# A minibinder against an acyl carrier protein

The surface covered by this binder lay on an acyl carrier protein from Actinomycetes. It comprised a helical stretch with exposed hydrophobic and acidic side chains, together with a neighbouring acidic loop. The binder, 94 residues long, faced it with its first two helices.

Target sequence: MITVETVCTLIAKKLGKKAADLTLDADTAFDSVGLSSLQIADIVYTIEDDAEVELDPSQAASVKTVGDLVNLIETTRAAGATT

Starting binder sequence: SNDDEDVRRILEKIMKLVARLKAKKGEPSKEKERLIKKIEMYFKVLVDHVADKNPKLKPLLKKLYKAGKDKDEDKIIKVVMELVKIILEILKNQ

Predicted starting complex, target first:
Amino acid sequence: MITVETVCTLIAKKLGKKAADLTLDADTAFDSVGLSSLQIADIVYTIEDDAEVELDPSQAASVKTVGDLVNLIETTRAAGATT
Amino acid sequence: SNDDEDVRRILEKIMKLVARLKAKKGEPSKEKERLIKKIEMYFKVLVDHVADKNPKLKPLLKKLYKAGKDKDEDKIIKVVMELVKIILEILKNQ
């Protein structure tokens, strides 16, 4: 199960020391915390692999916050759109 | 570097998407359109990351977009393999 805590842990791992000065929660925007497009893509890939889900590209492009991503993951998993 | 590992992981994802696209050859489907769009999105991220290392990358990405719009699956695969080759060469030289 992918939760807000799971995504925030992945963000903190990518940010390293920078994470110490940040409060990460569901409202955190991915582009507000200093993640590069490459790092964001790798986080999404890691989640897809761990949760065994494939996010729709159009929906994934509209994700802005941690909470948005968690909601998309749950919606995708519930619909069974992993293929 | 850490970035190099991320690039390699994304290339691996792209190759899995290409394999799925090949398996659906000859099928009209929204799933193929989703695969093509996802391949394009991942390559845009990679090319934006290393575009300054090889001037062929941006023109090839444009060819990928055109092949995707035309739904020319054979051309998509050819352009993808050329992009992968160049990006792997960049990683070896870093």

All structures were computed, and each verdict reflects a predicted assessment of the interface, with no affinity measured. Every variant was made from the best design so far, the incumbent, and compared with it. Replacements were always in the binder.

## The central target helix and the loop beyond it

The first variant changed R to E at position 9, in helix 1. The arginine had rested against target D42 and Y45, forming a salt bridge with D42 and a hydrogen bond to T46. Predicted binding was weaker, and the starting design stayed. The variant could not be placed reliably, but an acid beside target D42 probably turned attraction into repulsion.

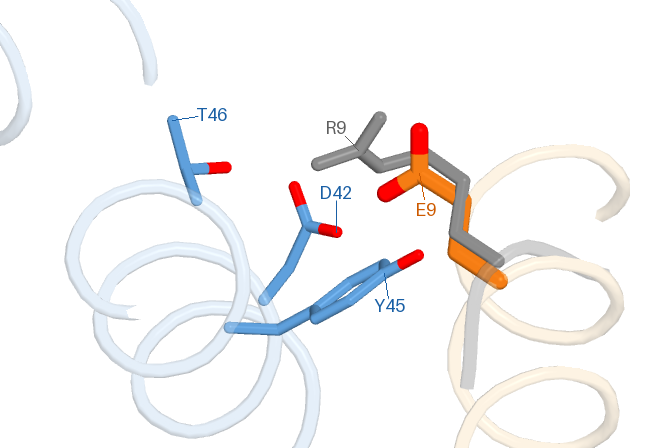
R to E at position 9, overlaid on the earlier pose, with the old side chain gray, the new one orange and target D42, Y45 and T46 blue. Dashes in these pictures mark polar contacts in a single prediction; the description keeps to bonds found in a majority of the models.

Next came I to K at position 10 with K to Q at position 37, in helix 2. The isoleucine had packed against target A41, while the lysine had only grazed target P57. This pair scored far below the incumbent and was dropped. No dependable pose emerged. Burying a charge against a hydrophobic patch was a plausible cause, although the replacements were not tested separately.

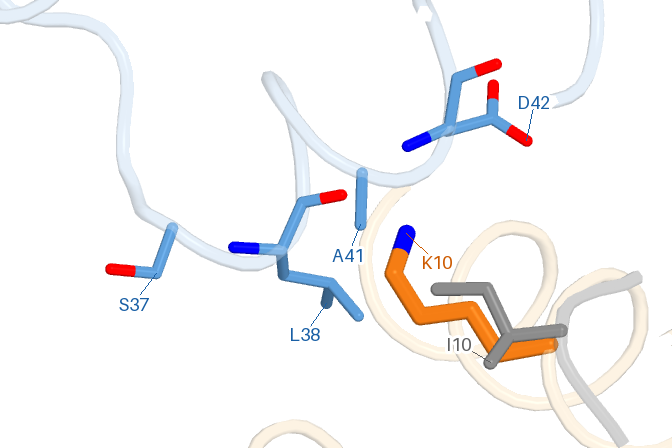
I to K at position 10, overlaid on the earlier pose near target S37, L38, A41 and D42.

Another variant changed R to F at position 34 and V to A at position 45, both in helix 2. The arginine had formed a salt bridge with target D56, and the valine had touched target L38. The variant was predicted to bind better and became the incumbent. Its F34 lay along target E54, L55, D56 and P57, while its A45 sat lightly by target S37 and A41. Binder I10 gained contact with target D42 and Y45, and binder Y42 with target A41, as binder D3 and V7 left target L38. A broad ring at one end and less bulk at the other may have let the helices settle differently.

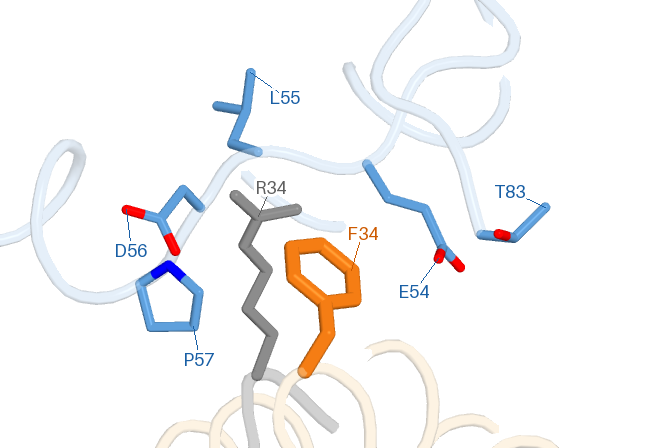
R to F at position 34, beside target E54, L55, D56 and P57.

I to V at position 10 was then combined with K to F at position 38, in helix 2. The isoleucine had contacted target L38, A41, D42 and Y45. The lysine had paired with target E48, hydrogen bonded to the L55 backbone and leaned on P57. Predicted binding was far weaker, so neither replacement was kept. There was no trustworthy pose to inspect, though phenylalanine could supply neither the lysine's charge nor its hydrogen bond.

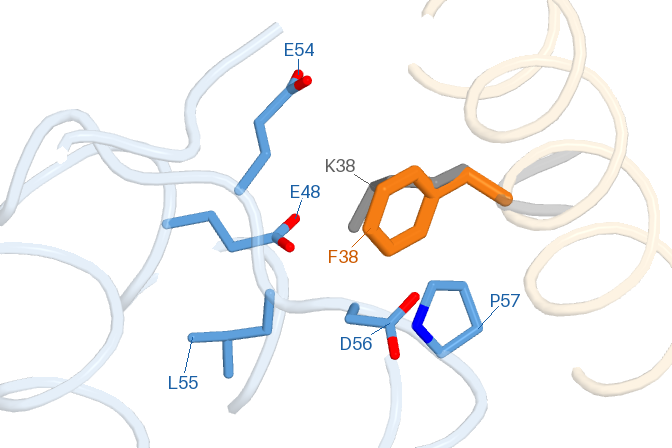
K to F at position 38, overlaid on the earlier pose near target E48, E54, L55 and P57.

In helix 1, R to K at position 20 replaced a residue that formed a salt bridge with target E54. The result scored far above the incumbent and took its place. Lysine kept that bridge, while binder K38 also reached target E54, binder E12 hydrogen bonded to target Y45, and binder V7 returned to target L38. The shorter cation perhaps allowed a closer fit nearby, since its own contact did not explain so large a gain.

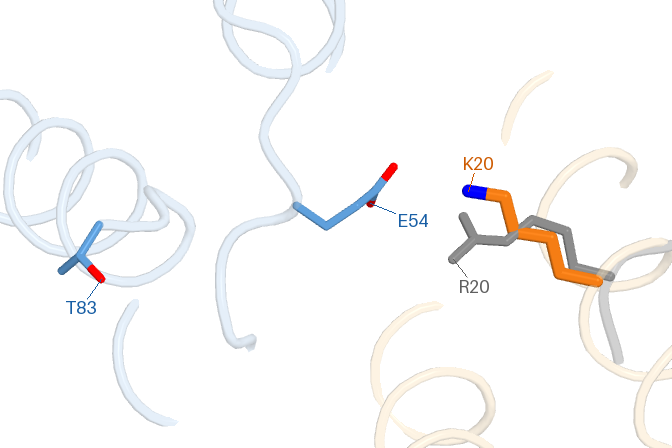
R to K at position 20, with target E54 and T83.

## Around target L38

V to T at position 7 was paired with I to V at position 10. The old V7 had touched target L38, and the old I10 had touched target A41, D42 and Y45. Predicted binding was stronger, and both replacements were carried forward. Binder T7 only brushed target L38, whereas V10 nestled against target L38, A41 and D42. New hydrogen bonds joined binder Y42 to the target Y45 backbone, and the binder A45 backbone to target S37. Less bulk may have eased the approach, though neither replacement could take sole credit. This tolerance of V10 also suggested that F38 had caused the earlier setback.

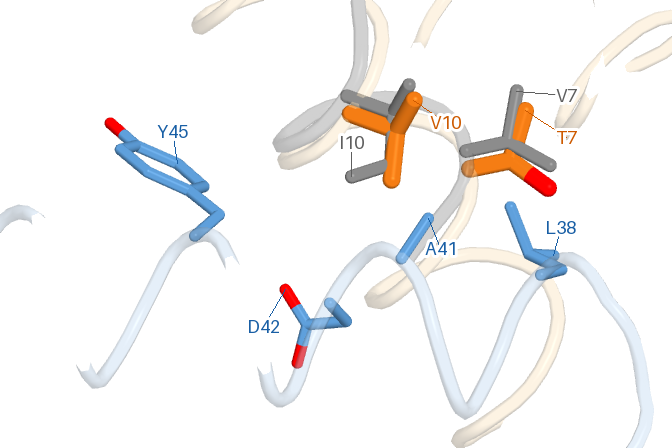
I to V at position 10 and V to T at position 7, with target L38, A41, D42 and Y45.

H to F at position 49 altered a helix 2 residue that rested on target L38. Predicted binding was essentially unchanged, and histidine stayed. The new ring touched target S36 as well as L38, and binder A45 packed against target S37, but binder K20 lost its bridge to target E54. The gains and the loss may have cancelled.

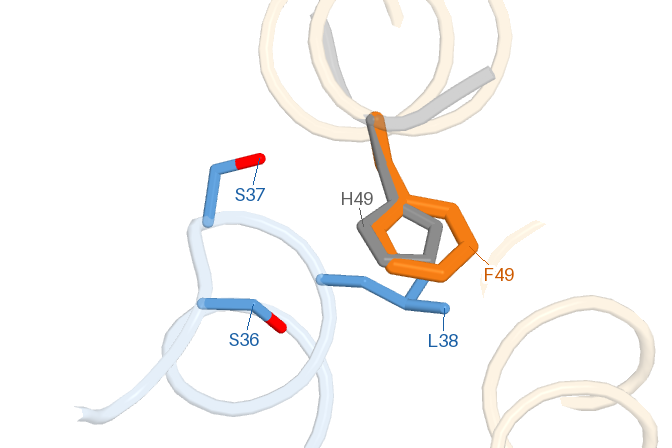
H to F at position 49, beside target S36, S37 and L38.

The next variant carried D to Y at position 6 and T to K at position 7. The aspartate had formed a salt bridge with target K14 and contacted L38 and the like-charged D42; the threonine had skimmed target L38. Together they were expected to hurt greatly and were discarded. Tyrosine spread over target K14, L38, Q39 and D42, the new lysine hardly reached L38, and binder V10 lost contact with target D42. Extra packing apparently could not make up for the lost bridge, although the lysine may also have contributed.

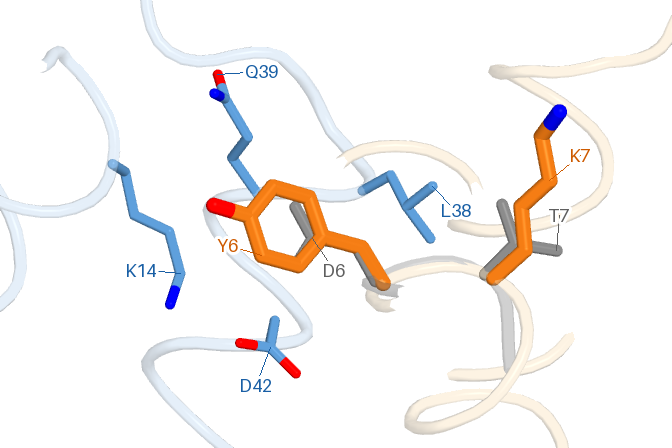
D to Y at position 6 and T to K at position 7, with target K14, L38, Q39 and D42.

D to Q at position 6 came with K to N at position 13. The aspartate had paired with target K14, while the lysine had lain on target Y45 and bridged to E48 and E54. This variant was predicted to bind far worse and was set aside. Its pose was uncertain, but removing complementary charges at separate points along helix 1 offered a likely explanation.

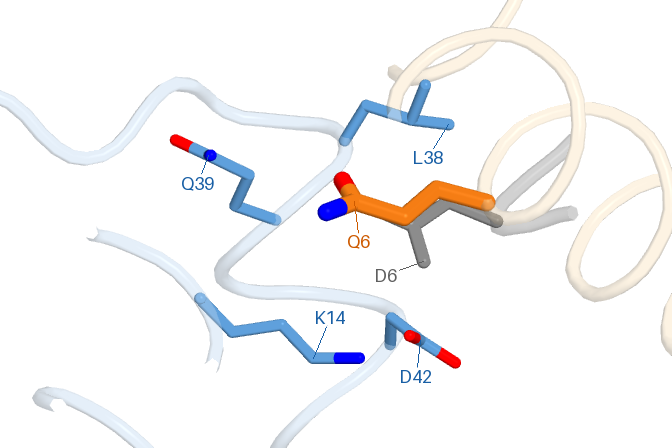
D to Q at position 6, near target K14, L38, Q39 and D42.

## Along binder helix 2

K to Q at position 38 was tested alone. The lysine had formed salt bridges with target E48 and E54, packed against E54 and P57, and donated a hydrogen bond to the L55 backbone. The variant scored far below the incumbent, which remained. Glutamine retained only the packing. Binder K13 also lost target E54, binder E12 lost target Y45, and binder D6 stopped packing against target D42. A positive charge between the target's glutamates thus seemed to steady the wider interface.

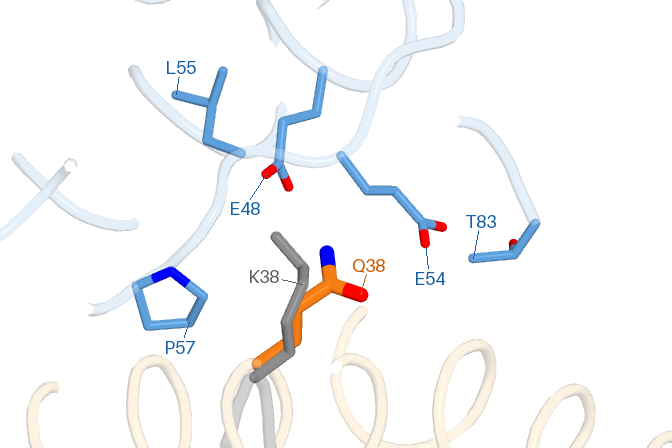
K to Q at position 38, with target E48, E54, L55 and P57.

A to V at position 45 restored the starting residue where the alanine backbone had hydrogen bonded to target S37. Predicted binding was much weaker, so alanine stayed. Valine contacted target S37, L38 and A41, but the hydrogen bond vanished, as did the one between binder E12 and target Y45. The branched side chain probably held the helix away, despite touching more of the target.

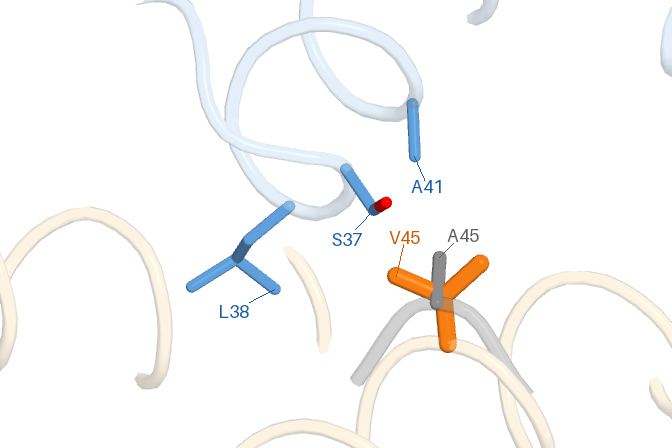
A to V at position 45, facing target S37, L38 and A41.

K to G at position 37 was then joined to K to Q at position 38. Both lysines had rested on target P57, and the second had also bonded to target E48, E54 and L55. The combination was expected to hurt badly and was not adopted. Both new residues made only faint contact, and binder K13 again lost target E54. Glycine may have loosened the helix, but Q38 alone had already produced a large drop.

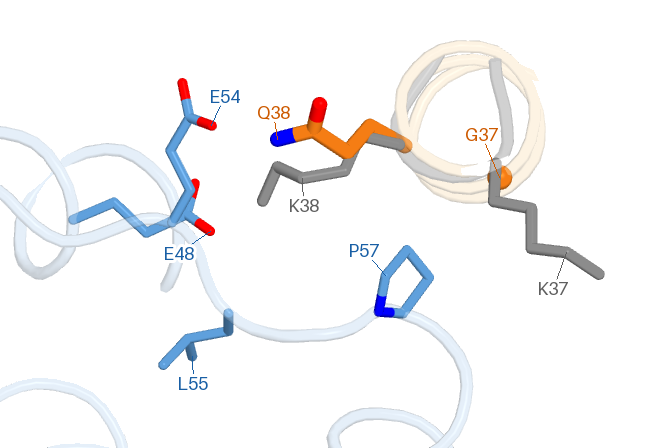
K to Q at position 38 and K to G at position 37, near target E48, E54, L55 and P57.

Another pairing put K to Q at position 38 with I to V at position 77, in helix 4. The lysine had engaged target E48, E54, L55 and P57, whereas the isoleucine had no lasting target contact. The variant was predicted to bind much worse, leaving the incumbent in place. Glutamine touched only target P57, and V77 stayed clear of the interface, apparently doing nothing to offset the missing charge.

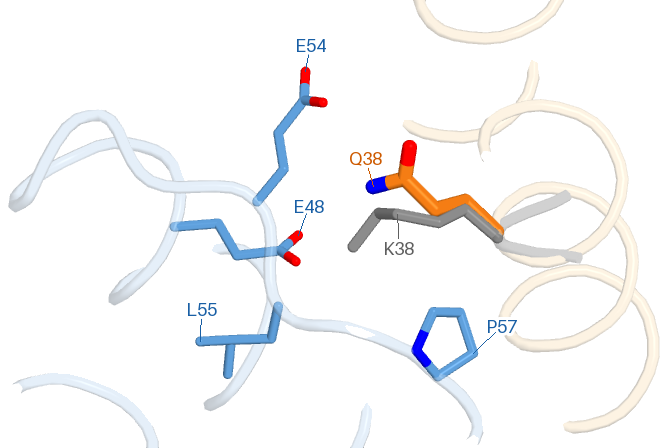
K to Q at position 38, shown against target E48, E54, L55 and P57.

## The acidic patch and the binder's outer surface

K to I at position 13 accompanied K to I at position 37. The first lysine had contacted target Y45, E48 and E54, and the second target P57. Predicted binding was far weaker, and both lysines were retained. The isoleucines preserved the packing on target Y45 and P57, but the salt bridges from position 13 disappeared, and binder E31 came close to target E54. Poorer charge matching was the likely cause, though neither replacement was isolated.

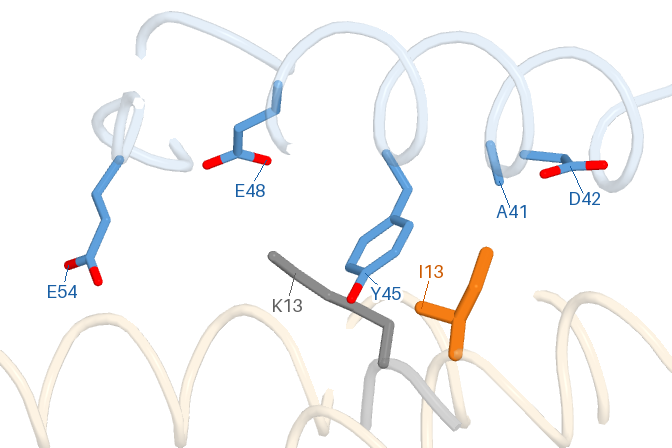
K to I at position 13, with target Y45, E48 and E54.

K to N at position 38 put a short amide where lysine had linked target E48, E54, L55 and P57. It scored far below the incumbent and was rejected. Asparagine kept the hydrogen bond to target L55 and the contact with P57, but made no salt bridges, and binder A45 lost its bond to target S37. Hydrogen bonding without the lysine's charge and reach appeared insufficient.

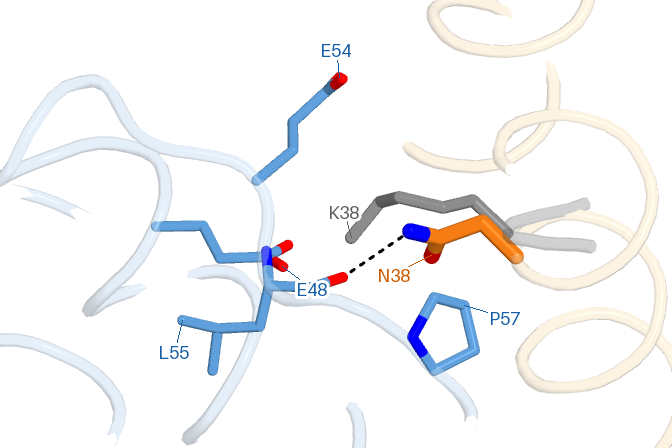
K to N at position 38, beside target E48, E54, L55 and P57.

K to R at position 58 changed a helix 3 residue with no persistent target contact. The variant scored about level with the incumbent, which was kept. Arginine did not engage the target either, so this exchange of like charges probably left the interface undisturbed.

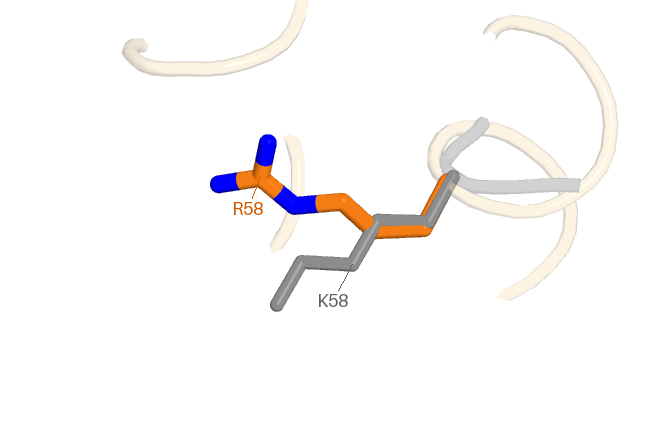
K to R at position 58, with no target residue near enough to be drawn.

## The interface as a whole

The best design carried V to T at position 7, I to V at position 10, R to K at position 20, R to F at position 34 and V to A at position 45. It was predicted to bind far better than the start, with a confidently modelled interface.

Final binder sequence: SNDDEDTRRVLEKIMKLVAKLKAKKGEPSKEKEFLIKKIEMYFKALVDHVADKNPKLKPLLKKLYKAGKDKDEDKIIKVVMELVKIILEILKNQ

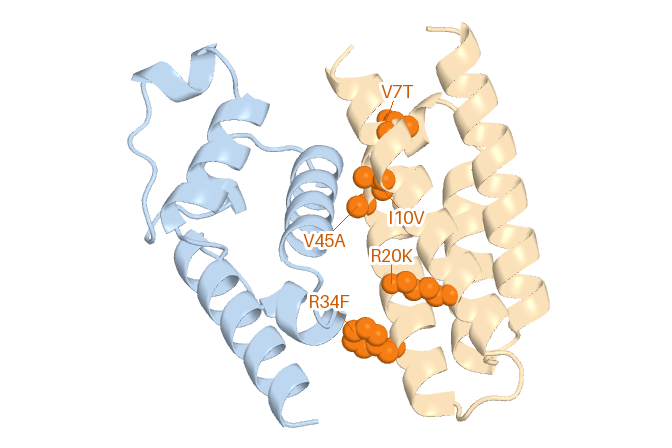
The final complex, with the target pale blue, the binder pale orange and the side chains that differ from the start as orange spheres.

The predictions favored positive binder side chains facing the target's acids: K38 most clearly, alongside K13 at target E48 and E54, lysine over arginine at position 20, and R9 at target D42. Binder D6 supplied the opposite charge for target K14. Against the central target helix they favored small residues, alanine at binder position 45 and, less certainly, valine at position 10. Binder F34, never tested alone, covered the loop, while binder M41 and Y42 made contacts whose importance went untested. The changes to avoid were neutralizing binder position 38, reversing the charge at 9 and adding bulk at 45, and probably also removing the charges at 6 and 13 or introducing one at 10.